The site on the bacterial methionine sulfoxide reductase MsrB is built mostly from loops, with aromatic and sulfur-containing side chains lying among charged ones. A binder has to cover the nonpolar surfaces while leaving the polar groups either a partner or access to water. The candidate here is a 70-residue minibinder that meets the site with its first helix.

Target sequence: MQLTKDELRSKLSTDAYYVTQEKGTERPFTGEFNDHWDAGQYHCVCCDAPLFTQAHKFNAGCGWPSFYEQSQDQNVLFRPDNTHGMIRTEIVCKQCDAHLGHVFTDGPAPTGQRYCVNSVSLTFSPDSDE

Starting binder sequence: LLRKMLLFYMRKKKDYMMYYDYYLYEYMRVKNDPGGSKREVRLLKEFLEFLEDMIEFNQGMIEILRRLLQ

Co-folded model of the target and the binder:
Amino acid sequence: MQLTKDELRSKLSTDAYYVTQEKGTERPFTGEFNDHWDAGQYHCVCCDAPLFTQAHKFNAGCGWPSFYEQSQDQNVLFRPDNTHGMIRTEIVCKQCDAHLGHVFTDGPAPTGQRYCVNSVSLTFSPDSDE
Amino acid sequence: LLRKMLLFYMRKKKDYMMYYDYYLYEYMRVKNDPGGSKREVRLLKEFLEFLEDMIEFNQGMIEILRRLLQ
């Protein structure tokens, strides 16, 4: 179910709306999940689709939460991004098109990928009792 | 050693690109705010110029290291 822009503006913080709906980037080193390592799953803040899991999270030291793989649900879609004269790959939520961040090929084994994700684009659900 | 250095500069360039995204937004927000600090606008502009210089520096290192590795 996709919310309207007015519904998202009411639901989301100003920063979360800016990031997800206007392809923004949150301030580095400030995001809730930048230094968050609890076991659990990360979902799209806009539509609650599962996107990432803690098991794939790693410390990239770049200022944003980073994952080397998306969750098995495969709800992260790649798009070319040539804004600001830069050649990058945007990542978006496949279900609602929310901007999540960028993915790079400089990540760790096993995938070599680094999903660099804005914390305000995510919510977190802890594993219940494991 | 040279391949590890190349990967380092490639990653640093990408990180500076992401920092540029945020600080460009912040600069425009403060610049367009009637109550915004002129000092803060000036500092943000200087920091954006620094980020552009860092992106350029890292690209130059990438080009040098690629030539050395061929």

Every structure and outcome here is predicted, and none rests on a binding measurement. Edits are always in the binder, and each trial is made on the current lead and compared with it, beginning with the starting design.

Trial 1 changes leucine 24 to phenylalanine, and the design ranks about the same. Either side chain rests against the target's His84, so an aromatic ring seems to offer little over a branched aliphatic group. Leu24 stays.

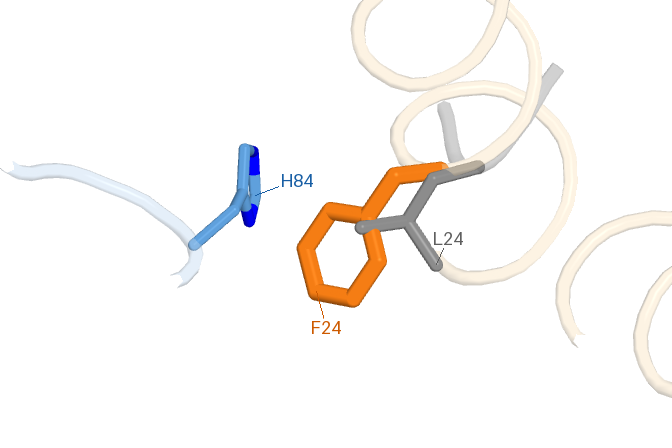
Leucine 24 to phenylalanine beside target His84, with the old side chain gray, the new one orange and target residues blue. Each close-up shows one of several predicted models, with close polar atoms joined by dashes; a bond that most other predictions lack is treated as absent in the text.

Trial 2 changes tyrosine 25 to proline, and predicted binding is far weaker. The binder's Tyr25 lies against the target's Tyr18, whereas the variant cannot be placed reliably. Proline removes both the ring and a backbone NH, which may cost more packing and helix stability than this design can spare. The edit is dropped.

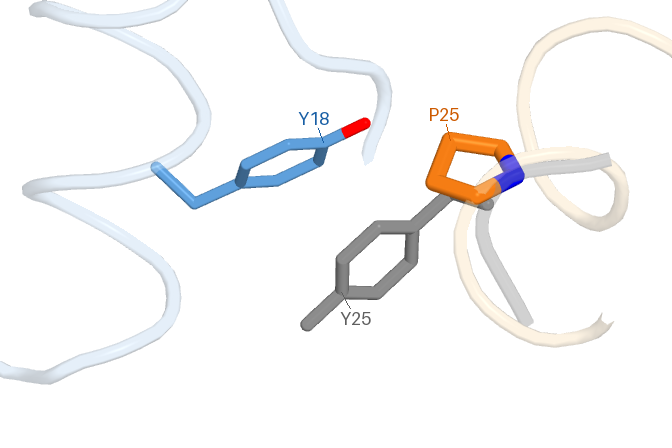
Tyrosine 25 to proline, laid onto the earlier pose, near target Tyr18.

In trial 3, aspartate 21 to glutamate ranks worse. Asp21 touches the target's Thr25 and forms a salt bridge with its Arg88; with glutamate, the binding mode is uncertain. Since the charge is unchanged, side-chain length probably matters. Asp21 is retained.

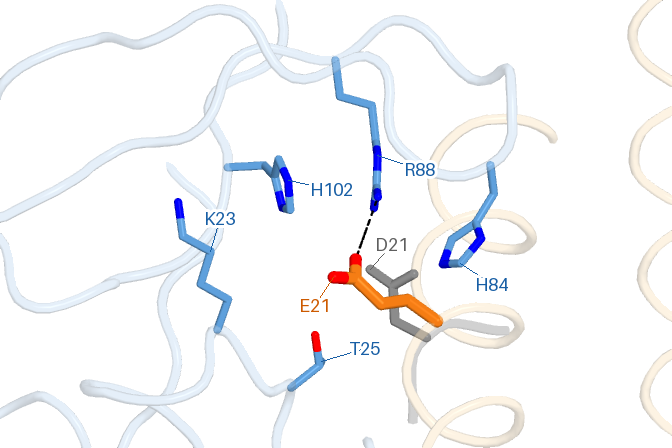
Aspartate 21 to glutamate among target Lys23, Thr25, His84, Arg88 and His102.

Trial 4, tyrosine 23 to leucine, is far inferior by the score and is set aside. Tyr23 sits against the target's Pro28, and the variant has no dependable pose. Flat aromatic faces pack well on proline rings, a fit that leucine may be unable to copy.

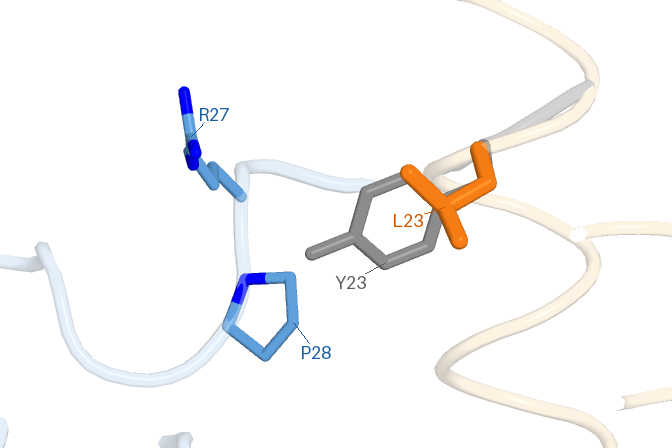
Tyrosine 23 to leucine, overlaid on the earlier pose, with target Arg27 and Pro28.

Trial 5 takes tyrosine 19 to arginine, leaving the design much less likely to bind, by the model. Tyr19 nestles among the target's Pro28, Cys62 and Trp64 and hydrogen-bonds to the Cys62 backbone. No convincing complex emerges with arginine, whose flexible, charged side chain plausibly suits this nonpolar patch poorly. Tyr19 stays.

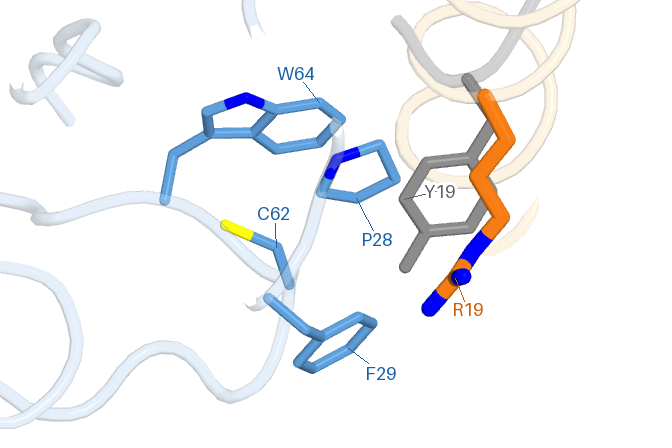
Tyrosine 19 to arginine, superposed on the earlier pose, with target Pro28, Phe29, Cys62 and Trp64.

Trial 6 changes leucine 1 to serine, and predicted binding is far stronger. Neither residue, in the loop at the binder's N-terminus, touches the target consistently. Elsewhere, binder Leu7 gains contact with target Asp106 and binder Asp15 with target Cys62, while binder Lys14 loses its salt bridge to Asp106. A small polar residue may suit the chain end, but the contacts do not explain so large a gain. This variant becomes the current lead.

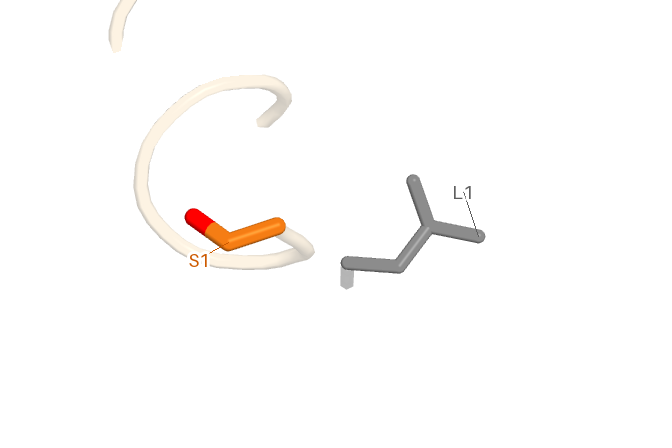
Leucine 1 to serine, with no target residue near enough to draw.

Trial 7 applies leucine 24 to phenylalanine to the Ser1 design, and predicted binding is essentially unchanged. The ring takes over leucine's contact with target His84, and binder Met18 now reaches target Cys116, without evident benefit. The current lead stands.

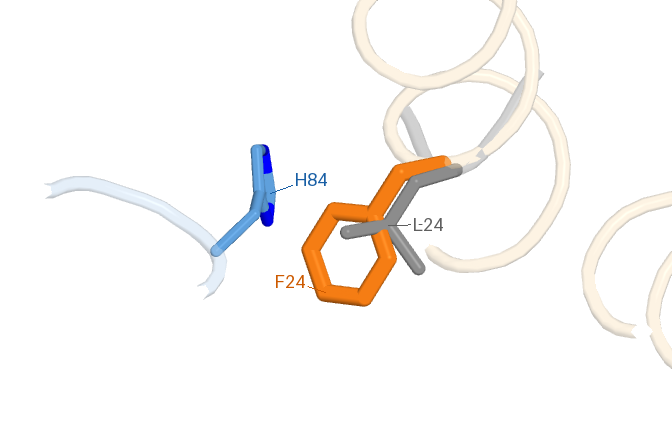
Leucine 24 to phenylalanine next to target His84.

Trial 8 pairs aspartate 15 to threonine with tyrosine 25 to aspartate, and ranks far worse. In the current lead, Asp15 touches target Cys62 and forms a salt bridge with target Arg114, while Tyr25 meets target Tyr18. The variant's placement is unresolved. Losing the charge pair or replacing the ring with an acid could each be responsible, and neither edit is kept.

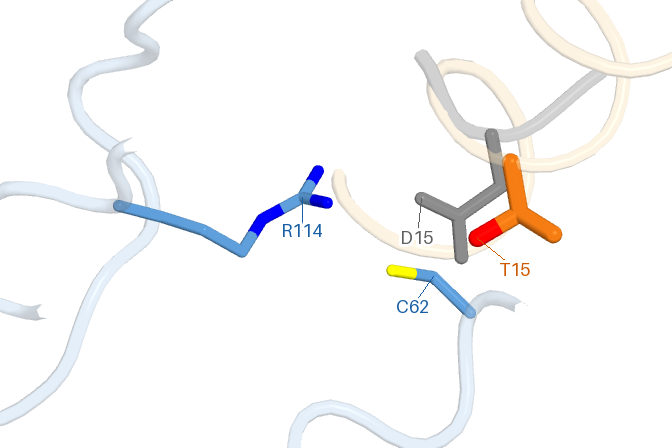
Aspartate 15 to threonine, laid onto the earlier pose, with target Cys62 and Arg114.

Trial 9 combines arginine 11 to histidine with aspartate 15 to alanine; the result is far inferior by the score. Arg11 hydrogen-bonds to the backbone of target Ala60 and leans on target Asp106, but the variant yields no trustworthy pose for comparison. This trial and the previous one both remove the acid facing target Arg114, which casts suspicion on that loss without isolating it. Both edits are discarded.

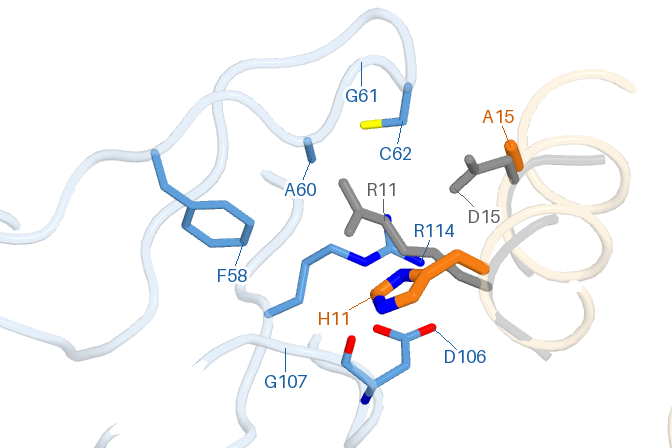
Arginine 11 to histidine and aspartate 15 to alanine, overlaid on the earlier pose, near target Ala60, Cys62, Asp106 and Arg114.

Trial 10 joins lysine 14 to asparagine with leucine 24 to phenylalanine, making the design much more likely to bind, by the model. Asn14 keeps lysine's contact with target Phe104 and adds a hydrogen bond to target Asp106, while Phe24 remains on target His84. Binder Arg11 gains a salt bridge to Asp106, binder Met10 settles against that same residue, and binder Met18 reaches target Cys116.

Phe24 alone makes no clear difference in trial 7, so the gain points to Asn14, at least with Phe24 present. Its short amide may let neighboring side chains gather around Asp106. Both edits join Ser1 in the current lead.

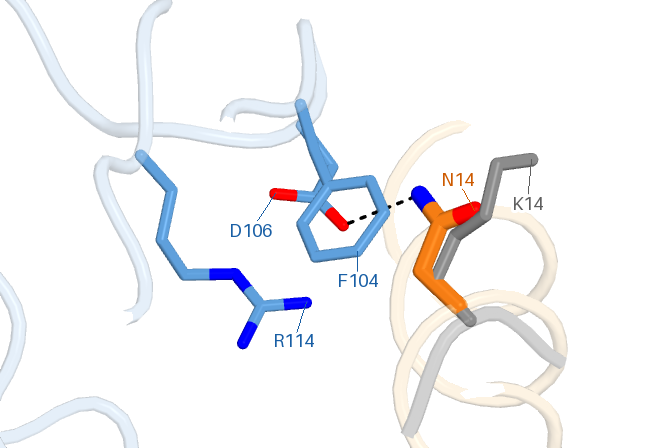
Lysine 14 to asparagine with target Phe104, Asp106 and Arg114.

With trial 11, aspartate 21 to tyrosine, predicted binding is weaker. The ring lies against the target's Thr83, His84 and Arg88, giving up aspartate's salt bridge to Arg88 and hydrogen bond to target Thr25. Among other shifts, binder Tyr25 leaves target Tyr18 for His84. Together with the glutamate result, this suggests a preference for a short acid, and Asp21 stays.

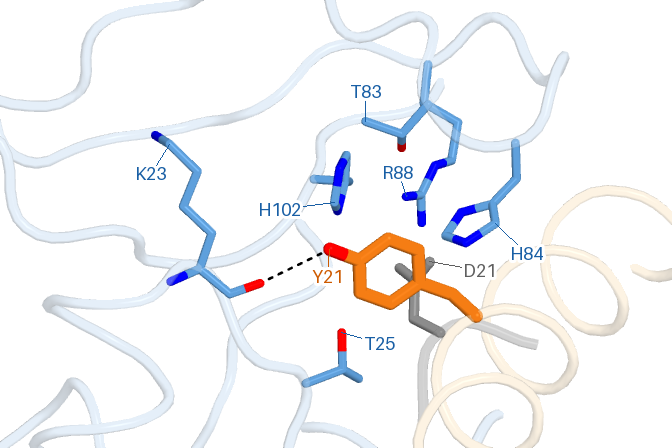
Aspartate 21 to tyrosine near target Thr25, Thr83, His84 and Arg88.

Trial 12, tyrosine 19 to phenylalanine, is about level by the score. The ring still meets target Pro28 and Trp64, although the hydrogen bond to the backbone of target Cys62 is gone. Read alongside the arginine variant, this implies that the ring matters more than the hydroxyl. The current lead is unchanged.

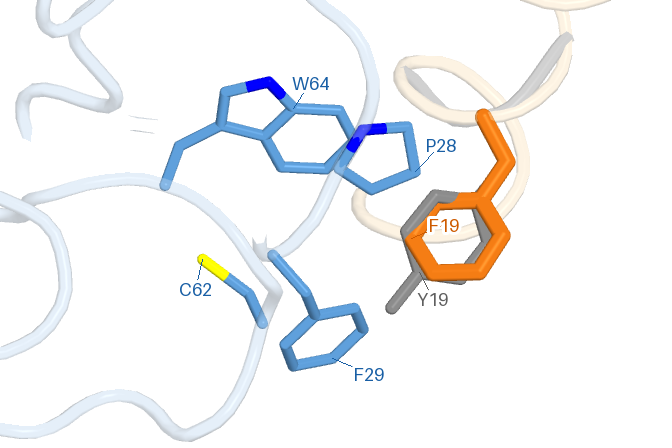
Tyrosine 19 to phenylalanine among target Pro28, Phe29, Cys62 and Trp64.

Trial 13 trims methionine 10 to alanine and ranks much the same. Methionine rests on target Asp106, which alanine only grazes. Nonpolar contact with this charged loop residue appears to contribute little. The edit is not carried forward.

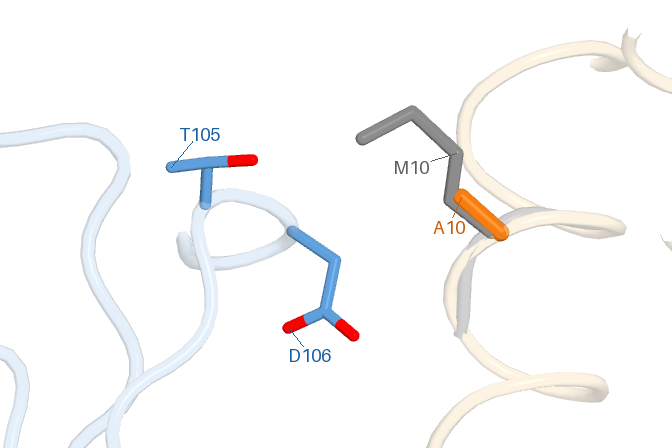
Methionine 10 to alanine beside target Thr105 and Asp106.

In trial 14, methionine 17 to glycine leaves predicted binding about where it is. Packing against target Met86 and Arg88 nearly vanishes, and hydrogen bonds from binder Asp21 to target Thr25 and from binder Tyr22 to target Arg27 are lost. Binder Met10 picks up target Thr105. The contacts do not readily explain this tolerance, especially as glycine tends to loosen helices. Met17 is retained.

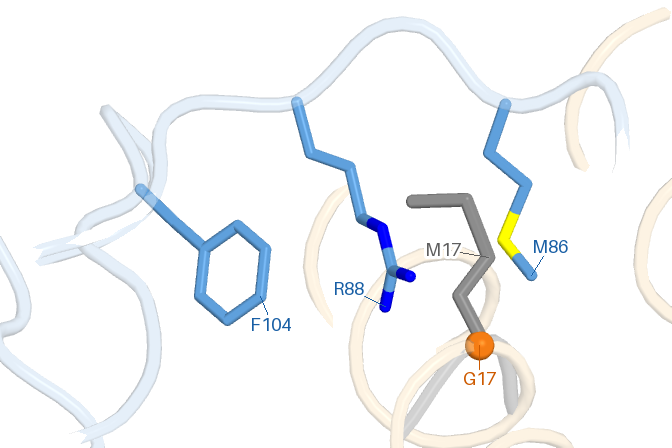
Methionine 17 to glycine with target Met86, Arg88 and Phe104.

Trial 15 changes tyrosine 22 to glutamate, and the design ranks far worse. Tyr22 stretches along the target loop from Thr25 through Pro28 and hydrogen-bonds to its Arg27. Glutamate touches only Arg27, and binder Asp21 loses its hydrogen bond to Thr25. Both bonds also disappear in trial 14 without clear cost, so lost ring coverage is the likelier cause, perhaps compounded by placing an acid near target Glu26. Tyr22 stays.

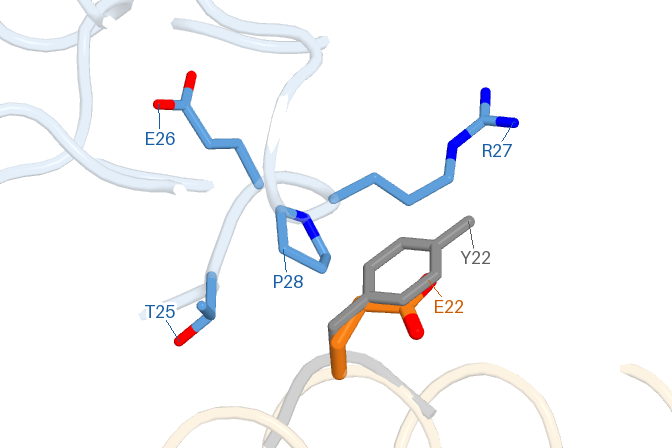
Tyrosine 22 to glutamate along target Thr25, Glu26, Arg27 and Pro28.

Trial 16 repeats tyrosine 25 to proline, and the design is about as likely to bind, by the model. Proline only brushes target Tyr18, where tyrosine makes fuller contact, and the hydrogen bond from binder Asp21 to target Thr25 lapses. The contrast with trial 2 suggests that a design better anchored elsewhere can absorb this disturbance. The edit is not adopted.

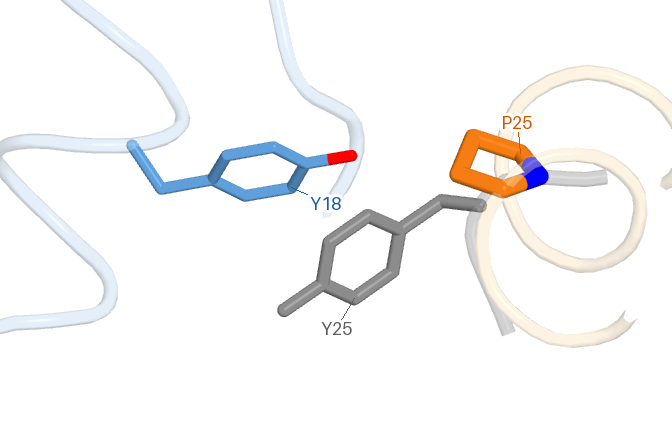
Tyrosine 25 to proline beside target Tyr18.

Trial 17 takes arginine 11 to methionine, with no appreciable change in rank. Methionine still lies against target Asp106, but lacks arginine's salt bridge to it and the hydrogen bonds to the target backbone at Ala60 and Asp106. It also removes a positive charge close to target Arg114, which may offset those losses. Arg11 remains.

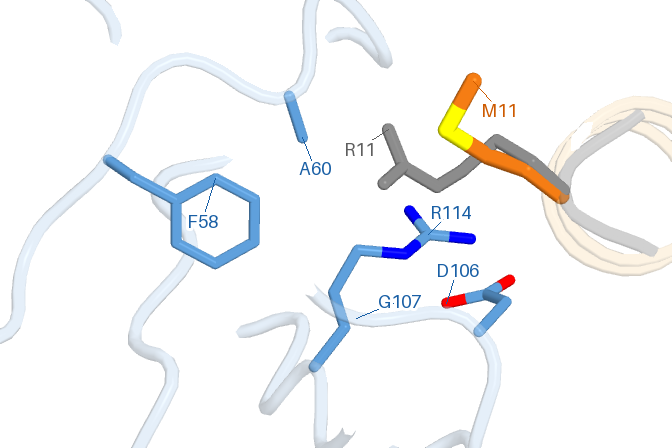
Arginine 11 to methionine near target Phe58, Ala60, Asp106, Gly107 and Arg114.

The best design overall is that of trial 10, which ranks far better than the start and has a confidently predicted interface. It carries leucine 1 to serine, lysine 14 to asparagine and leucine 24 to phenylalanine.

Final binder sequence: SLRKMLLFYMRKKNDYMMYYDYYFYEYMRVKNDPGGSKREVRLLKEFLEFLEDMIEFNQGMIEILRRLLQ

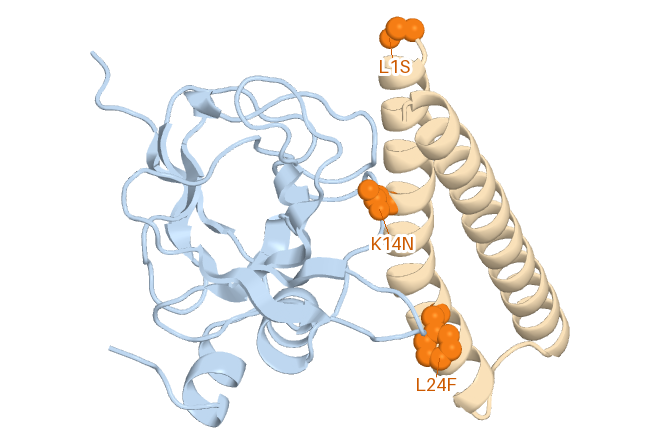
The whole final complex, with the target pale blue, the binder pale orange and side chains that differ from the start as orange spheres.

The predictions favor a helix that lays aromatic rings over the target's Pro28 loop and Trp64: tyrosine or phenylalanine at binder position 19, tyrosine at 22 and, at least in the starting design, tyrosine at 23. They also favor short polar partners, with Asp21 facing target Arg88, Asn14 facing target Asp106 and probably Asp15 facing target Arg114, though Asp15 is only edited in pairs. Binder Met18 covers the target's Trp64, His102 and Phe104, but its importance is untested. Serine is preferred to leucine at position 1, away from the interface.

Binder positions 10, 11, 17 and 24 tolerate the single substitutions tried, while 25 accepts proline in the best design but not in the starting one. The predictions argue against charged replacements for the rings at 19 and 22, leucine at 23, a longer or bulkier residue at 21 and, more tentatively, removal of the acid at 15.